A binder for this site has to satisfy two kinds of chemistry at once: it must cover nonpolar side chains on a strand and the neighbouring helices while accommodating the acidic and basic residues around them. The target is a RelE/ParE family toxin of a type II toxin-antitoxin system from Methanomicrobiales, and the binder is a 68-residue minibinder that meets it with helices 1 and 3. All structures here are predictions, and every change in binding is a computational model's assessment of them, not a measurement.

Target sequence: MEYAIVWTDKSRKNLEKIPKKTAARIIERVDDIRDDPFPHIDRLAGSPWYKYRVGKYRVILDIKRNALIIFVIKVGPRRVVYRNLE

Starting binder: QDELERYANGHINLFIWLVDKASKDKAIAKKAKAQLNKNKKEYTGDLKSFSRVIRKSLKVLKQFRKEQ

Co-folded model of the target and the binder:
């Protein structure tokens, strides 16, 4: 079952602050999990959102199972990515 | 109002940005950007076409990176 990957405005702006080679890799790695995301991701404690690890970076995902959409909410280094999650 | 169209445009613009930032050969970059803009026109208002546009555009980005 294939999910559509949707990068939010915030997550796209996050990628623009990341070195270009790493940003491209993150995009490809997130696309790689579209057919079966759940073995590759962890649920955030106290949240309906998920995280996906790509090297030193974390990708925050909002997965709409009924609609088959994965929203990429935020991308950042581990130290900062969890700040201001709402 | 078509939020998927806005997201598709955003994705294409991000890929164009990556091509511009990584470009060592103007001709290769111009070719990749032309194809990315062409792919954008394949969006027909539904999730299937959205996914197809993004997947085709990822292939363009992968090929561009190989040619650099």
């Amino acid at each position: 079952m294939e999910y559509a990957i949707v990068w939010t405005d915030k997550s796209r702006k996050n990628l623009e602050k990341i070195p270009k080679k790493t940003a491209a890799r993150i995009i490809e790695r997130v696309d790689d999990i579209r057919d079966d995301p759940f073995p590759h991701i962890d649920r955030l404690a106290g949240s309906p959102w998920y995280k996906y690890r790509v090297g030193k970076y974390r990708v925050i995902l909002d997965i709409k199972r009924n609609a088959l959409i994965i929203f990429v909410i935020k991308v950042g280094p581990r130290r900062v990515v969890y700040r201001n999650l709402e | 109002q078509d939020e998927l169209e806005r997201y598709a445009n955003g994705h294409i613009n991000l890929f164009i940005w990556l091509v511009d930032k990584a470009s060592k050969d103007k001709a290769i970059a111009k070719k990749a950007k032309a194809q990315l803009n062409k792919n954008k026109k394949e969006y027909t208002g539904d999730l299937k076409s959205f996914s197809r546009v993004i997947r085709k555009s990822l292939k363009v980005l992968k090929q561009f990176r190989k040619e650099q």

Each candidate is made from, and compared with, the current lead, meaning the best design up to that point.

## Candidate 1: H11F/I54T

H11F/I54T is predicted to boost binding greatly and becomes the current lead. On binder helix 1, His11 lies against target Val6 and Trp7 and hydrogen-bonds to the Trp7 backbone, whereas Phe11 rests against Trp7 and Ile27. Binder position 54 has no stable target contact before or after. Better nonpolar packing by Phe11 is a plausible cause, but neither edit is tested alone.

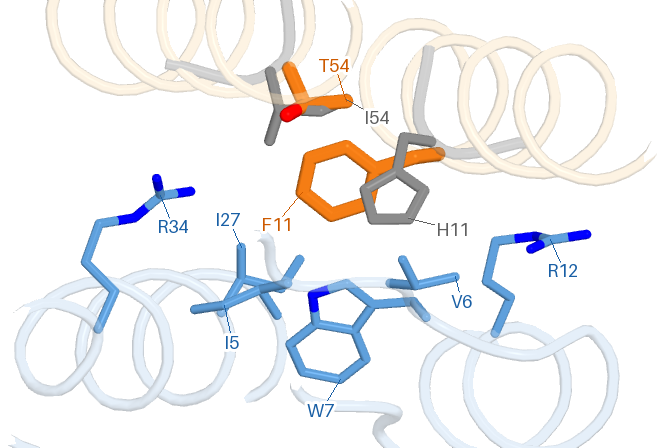
H11F/I54T with target Val6, Trp7 and Ile27, showing old side chains in gray, new ones in orange and target residues in blue. Dashes in these pictures mark polar contacts in a single prediction; the description keeps to bonds found in a majority of the models.

## Candidate 2: R6N

R6N is predicted to diminish binding and is dropped. Arg6, on binder helix 1, forms a salt bridge with target Asp9 while sitting near the like-charged Arg12. Asparagine only grazes Arg12, so losing Asp9 seems to outweigh any relief from repulsion.

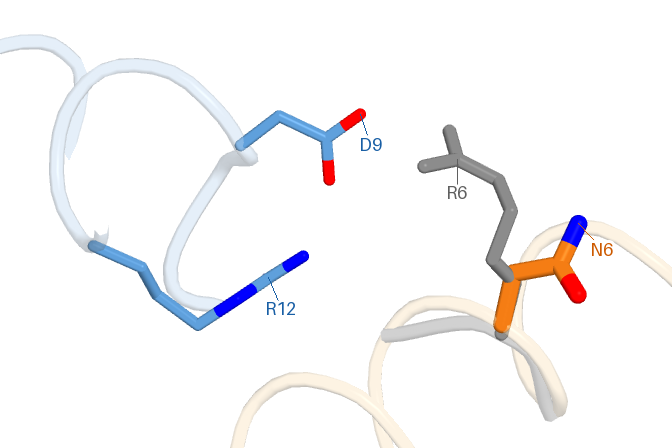
R6N beside target Asp9 and Arg12.

## Candidate 3: R55Q

On helix 3, R55Q is predicted to be damaging, so the current lead stands. Binder Arg55 pairs with target Glu2 and Asp31 and leans on Arg34. Neutral glutamine keeps only the Arg34 contact, suggesting that the salt bridges matter.

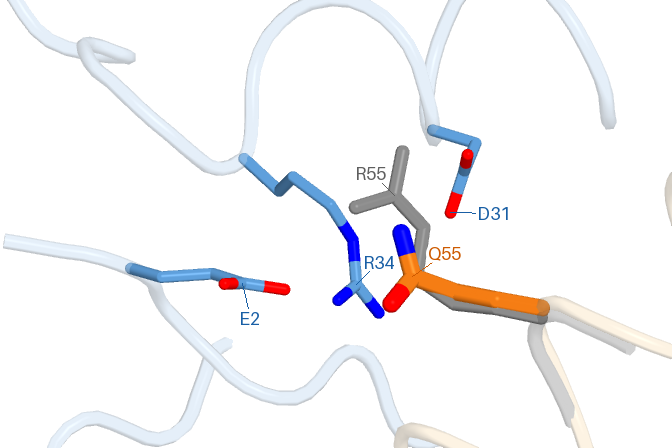
R55Q among target Glu2, Asp31 and Arg34.

## Candidate 4: A22L

A22L is predicted to be advantageous and is carried forward. Both side chains at this helix 1 position touch target Lys20. The partner is unchanged, but the larger leucine may cover more of the lysine's hydrocarbon stem.

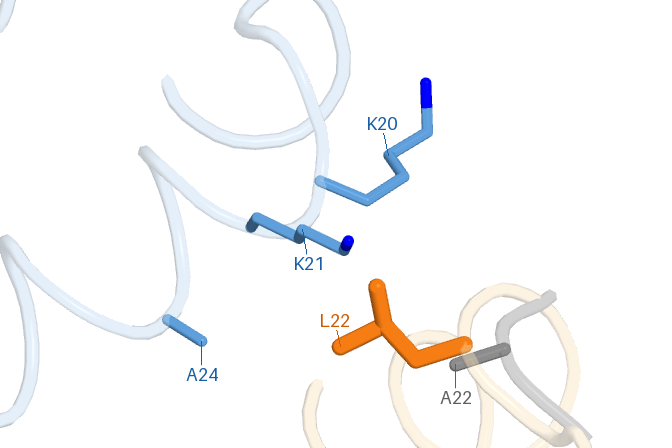
A22L with target Lys20, Lys21 and Ala24.

## Candidate 5: R55H

R55H is predicted to diminish binding sharply and is not kept. Histidine hydrogen-bonds to target Asp31 and Arg34 but gives up arginine's salt bridge to Glu2. A shorter, mostly neutral side chain apparently cannot stand in for the long cation.

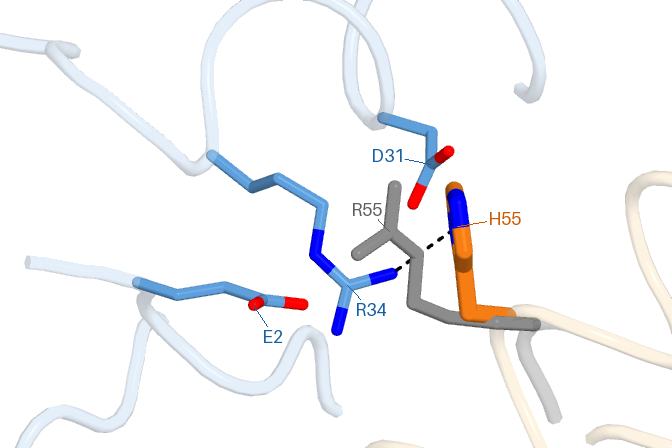
R55H near target Glu2, Asp31 and Arg34.

## Candidate 6: L58T

L58T, on helix 3, is predicted to boost binding and joins the current lead. Leucine contacts target Asp31, while threonine touches both Glu28 and Asp31; a small polar group may suit this acidic surface better. Elsewhere, binder Ser51 gains a hydrogen bond to target Glu2 and contact with Ala4, and binder Leu14 meets target Arg12.

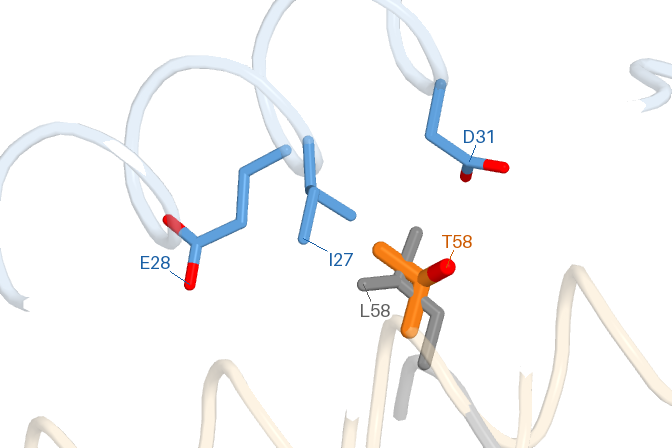
L58T against target Ile27, Glu28 and Asp31.

## Candidate 7: L18P

L18P is predicted to be severely damaging and is discarded. Binder Leu18 rests on target Lys20, but with proline the binder docks differently and this position merely brushes target Trp7 and Ile27. Proline lacks a backbone amide hydrogen and probably distorts helix 1.

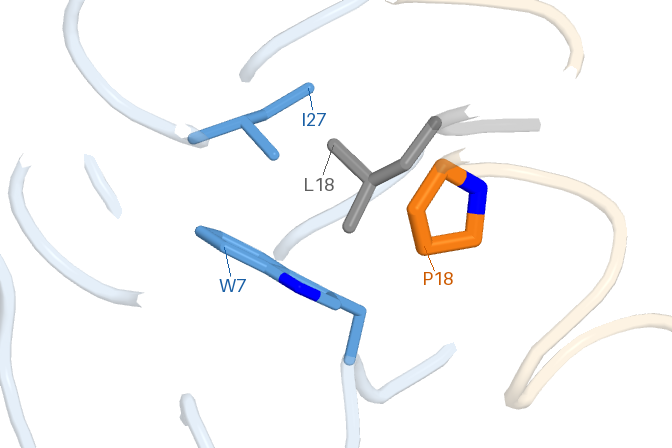
L18P with target Trp7 and Ile27, the old binder overlaid on the new pose.

## Candidate 8: T58E

T58E is predicted to diminish binding greatly, so threonine stays. Contact shifts from target Glu28 and Asp31 to Ile27 and Asp31, bringing the new carboxylate close to that of Asp31. Repulsion is the likely cost, and binder Leu61 also loses touch with target Ala24.

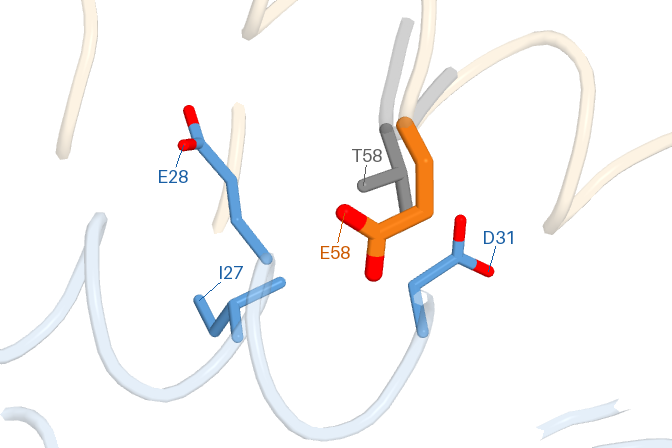
T58E beside target Ile27, Glu28 and Asp31.

## Candidate 9: R55D/R65M

Together, R55D/R65M is predicted to be highly damaging, and neither edit is kept. Binder Asp55 pairs with target Arg34, but forfeits the bridges to Glu2 and Asp35 and sits near the like-charged Asp31. Further along helix 3, binder Met65 retains target Ala24 but loses the Glu28 salt bridge. Both edits remove positive charge facing acidic residues, and either could be responsible.

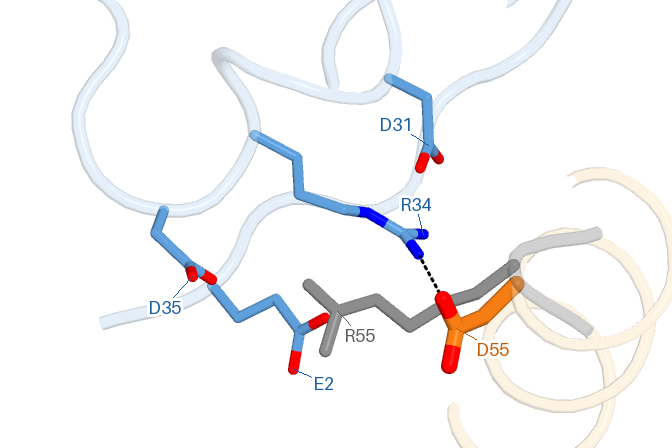
R55D with target Glu2, Asp31, Arg34 and Asp35.

## Candidate 10: F50Y/R55Q

F50Y/R55Q is predicted to diminish binding, leaving the current lead in place. On binder helix 3, Tyr50 keeps phenylalanine's contact with target Val6 and adds a hydrogen bond to the Ile5 backbone. Binder Gln55 replaces the bridges to target Glu2 and Asp35 with a hydrogen bond to Glu2. R55Q is unfavorable alone in an earlier lead, so tyrosine's own effect is unresolved.

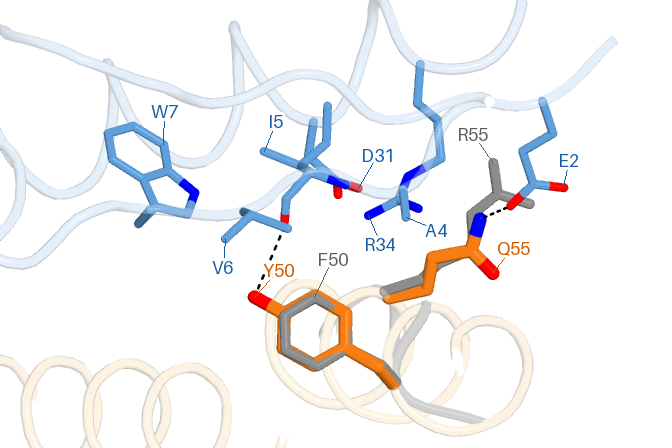
F50Y/R55Q with target Glu2, Ile5, Val6 and Arg34.

## Candidate 11: Y7R

On helix 1, Y7R is predicted to be damaging and is set aside. Tyrosine lies against target Val6, whereas arginine only skims the stretch from Val6 to Asp9. An aromatic ring is probably a better cover for the nonpolar valine.

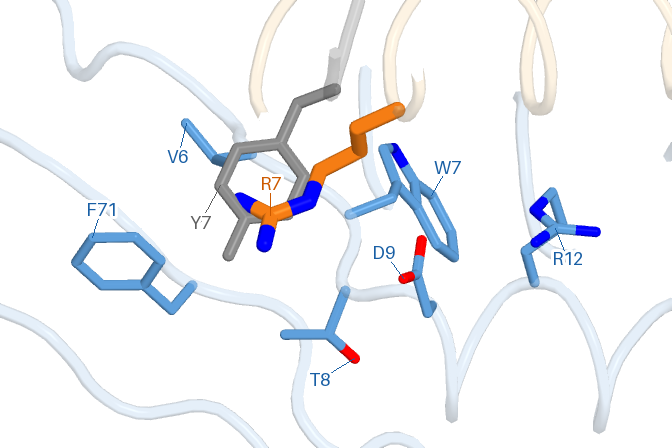
Y7R along target Val6, Trp7, Thr8 and Asp9.

## Candidate 12: L14H/T58H

L14H/T58H is predicted to diminish binding steeply and is rejected. On helix 1, binder position 14 switches from target Arg12 to target Leu15. Binder His58 hydrogen-bonds to target Asp31 and exchanges the Glu28 contact for Ile27. Each edit sets a polar ring against a nonpolar residue, which may be costly, but their effects cannot be separated.

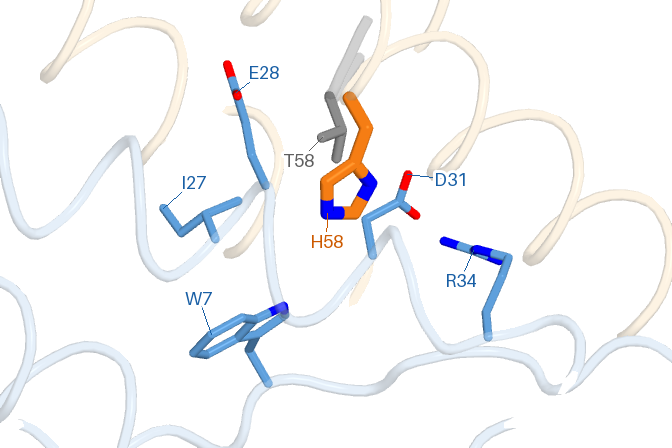
T58H near target Ile27, Glu28 and Asp31.

## Candidate 13: S51L

S51L is predicted to be damaging, so serine remains on helix 3. Leucine still touches target Glu2 and Ala4 but cannot make serine's hydrogen bonds to Glu2 and Arg34. Binder Arg55 also loses its bridge to target Asp35, suggesting that the small hydroxyl supports a wider polar network.

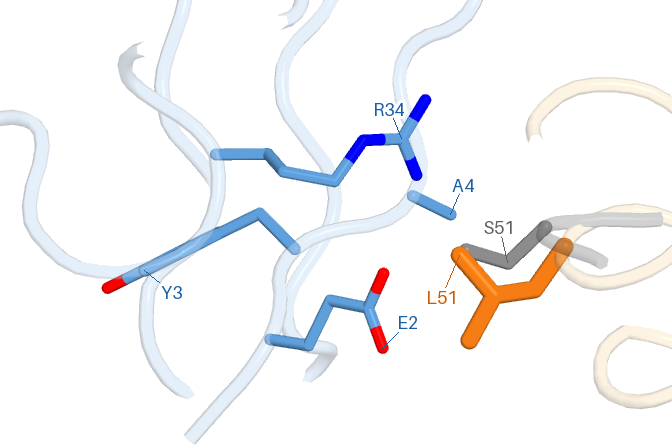
S51L among target Glu2, Ala4 and Arg34.

## Candidate 14: F50L

F50L is predicted to diminish binding and is not adopted. Phenylalanine sits against target Val6, which leucine scarcely reaches. Being nonpolar seems insufficient here without the span of a ring.

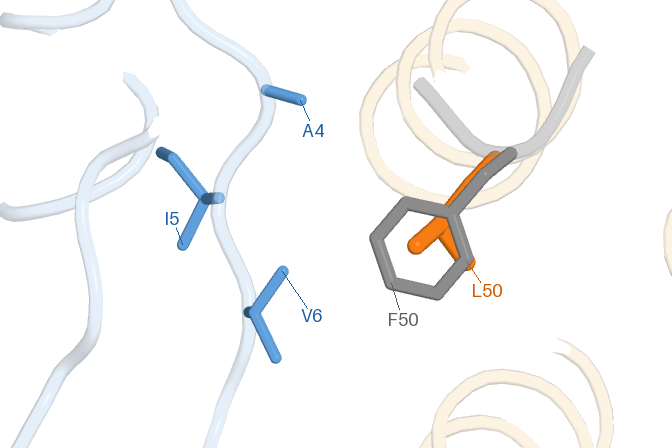
F50L facing target Ala4, Ile5 and Val6.

## Candidate 15: Y7D/L22Y

Y7D/L22Y is predicted to be strongly damaging, and both edits are dropped. In the current lead, binder Tyr7 covers target Val6, and binder Leu22 contacts target Lys20 and Lys21. The edited binder cannot be placed reliably on the target, so there are no new contacts to explain the loss or apportion it.

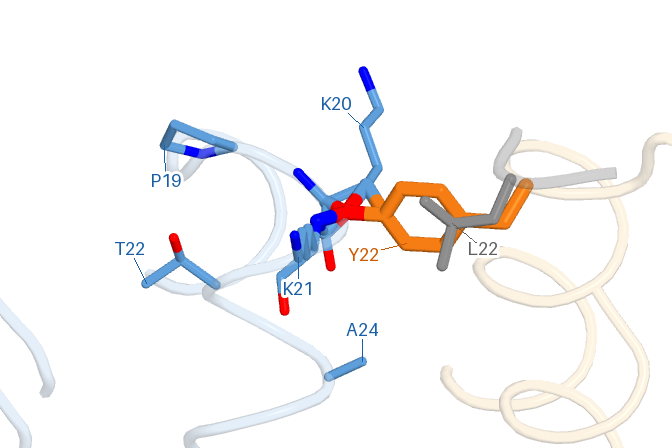
L22Y with target Lys20, Lys21 and Ala24.

## Candidate 16: W17H

W17H is predicted to be tolerated, with binding about level, and the current lead is unchanged. Trp17, on binder helix 1, lies across target Glu16 and Lys20, while histidine makes only glancing contact with Lys20. The tryptophan's contacts appear to contribute little.

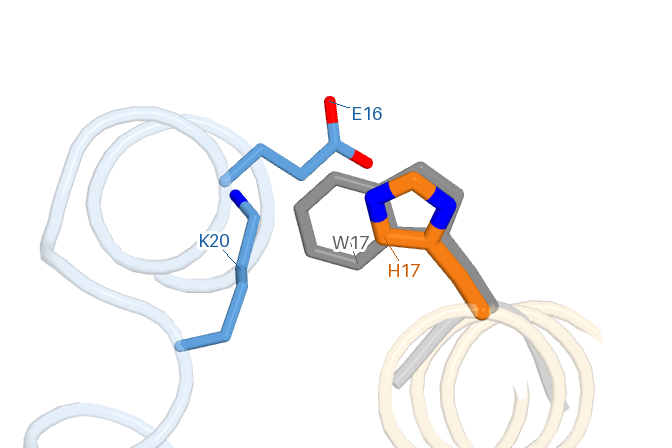
W17H beside target Glu16 and Lys20.

## Candidate 17: F15L

On helix 1, F15L is predicted to be advantageous and enters the current lead. Both side chains contact target Ile27, so the local contacts do not explain the gain. Binder Phe50 now also reaches target Ala4 and Ile5, perhaps because the smaller leucine lets the helices settle differently.

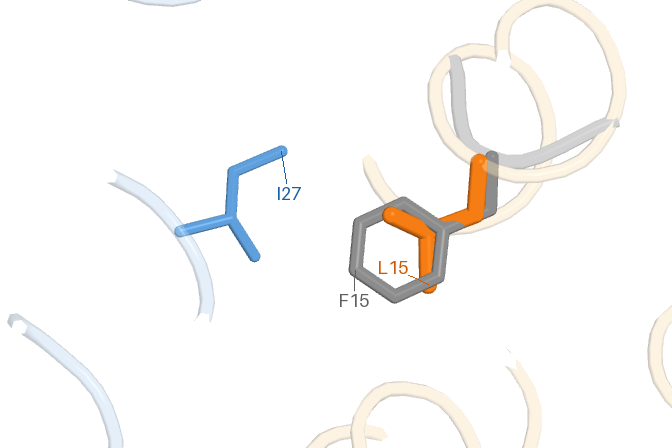
F15L against target Ile27.

## Candidate 18: R6Y

R6Y is predicted to be tolerated but brings no clear gain, so arginine stays. Tyrosine replaces the salt bridge to target Asp9 with a hydrogen bond and packing, and removes the like charge near Arg12. Set beside R6N, this suggests that engaging Asp9 matters more than carrying a charge.

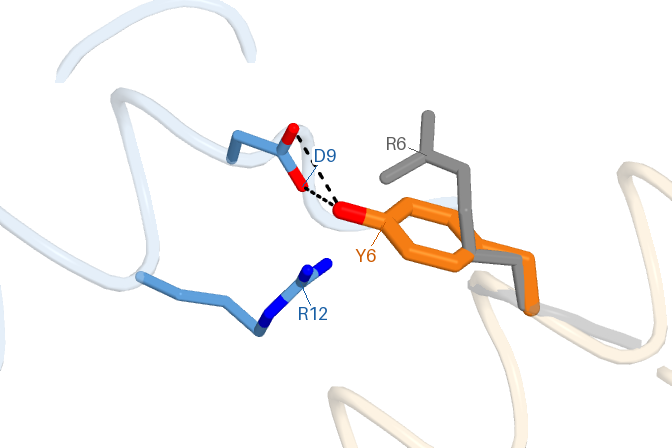
R6Y with target Asp9 and Arg12.

## Candidate 19: W17T

W17T is predicted to leave binding essentially unchanged and is not carried forward. Threonine loses tryptophan's contacts with target Glu16 and Lys20 and finds no lasting replacement, while binder Leu18 picks up target Ala24. As with histidine, the large ring looks dispensable.

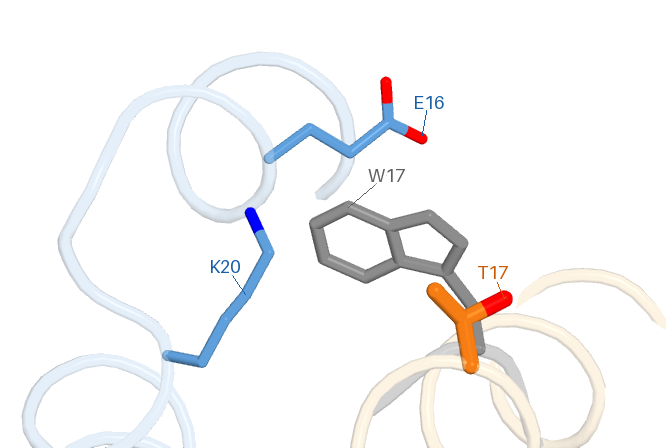
W17T near target Glu16 and Lys20.

## What the target wants

The best design is candidate 17, which carries H11F/F15L/A22L/I54T/L58T. Its interface is modelled with confidence, and it is predicted to bind far better than the starting binder.

Final binder: QDELERYANGFINLLIWLVDKLSKDKAIAKKAKAQLNKNKKEYTGDLKSFSRVTRKSTKVLKQFRKEQ

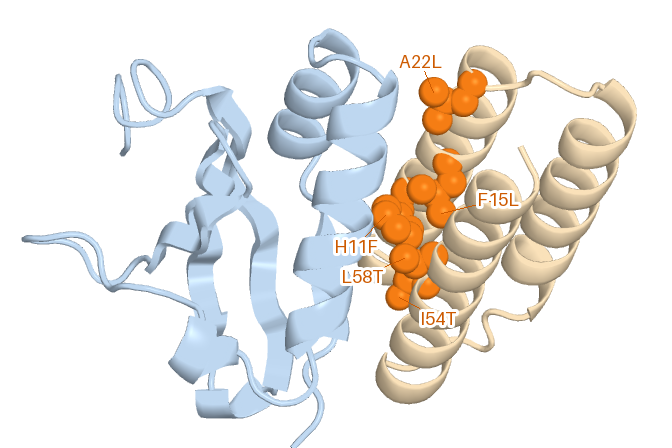
The final complex, with the target in pale blue, the binder in pale orange and side chains that differ from the start as orange spheres.

On binder helix 1, the predictions favor a largely nonpolar face: Tyr7 over target Val6, leucine at position 15 against target Ile27, and Leu22 along target Lys20 and Lys21. Binder Phe11, against target Trp7 and Ile27, fits this pattern, although its gain is shared with I54T. Position 6 does well with a side chain that engages target Asp9, whether arginine or tyrosine, and position 17 is permissive.

On helix 3, they favor an aromatic ring at position 50 against the target strand, followed by polar residues matched to the acidic surface. These are binder Ser51, hydrogen-bonding to target Glu2 and Arg34; binder Arg55, bridging to target Glu2 and Asp35; and a small, neutral Thr58 beside target Glu28 and Asp31. Binder Arg65 also pairs with target Glu28, though it is never edited alone.

The predictions argue against proline at position 18, acidic side chains near target Asp31, removing the positive charge at 55, replacing the hydroxyl at 51 with nonpolar bulk, and giving up either aromatic contact with target Val6.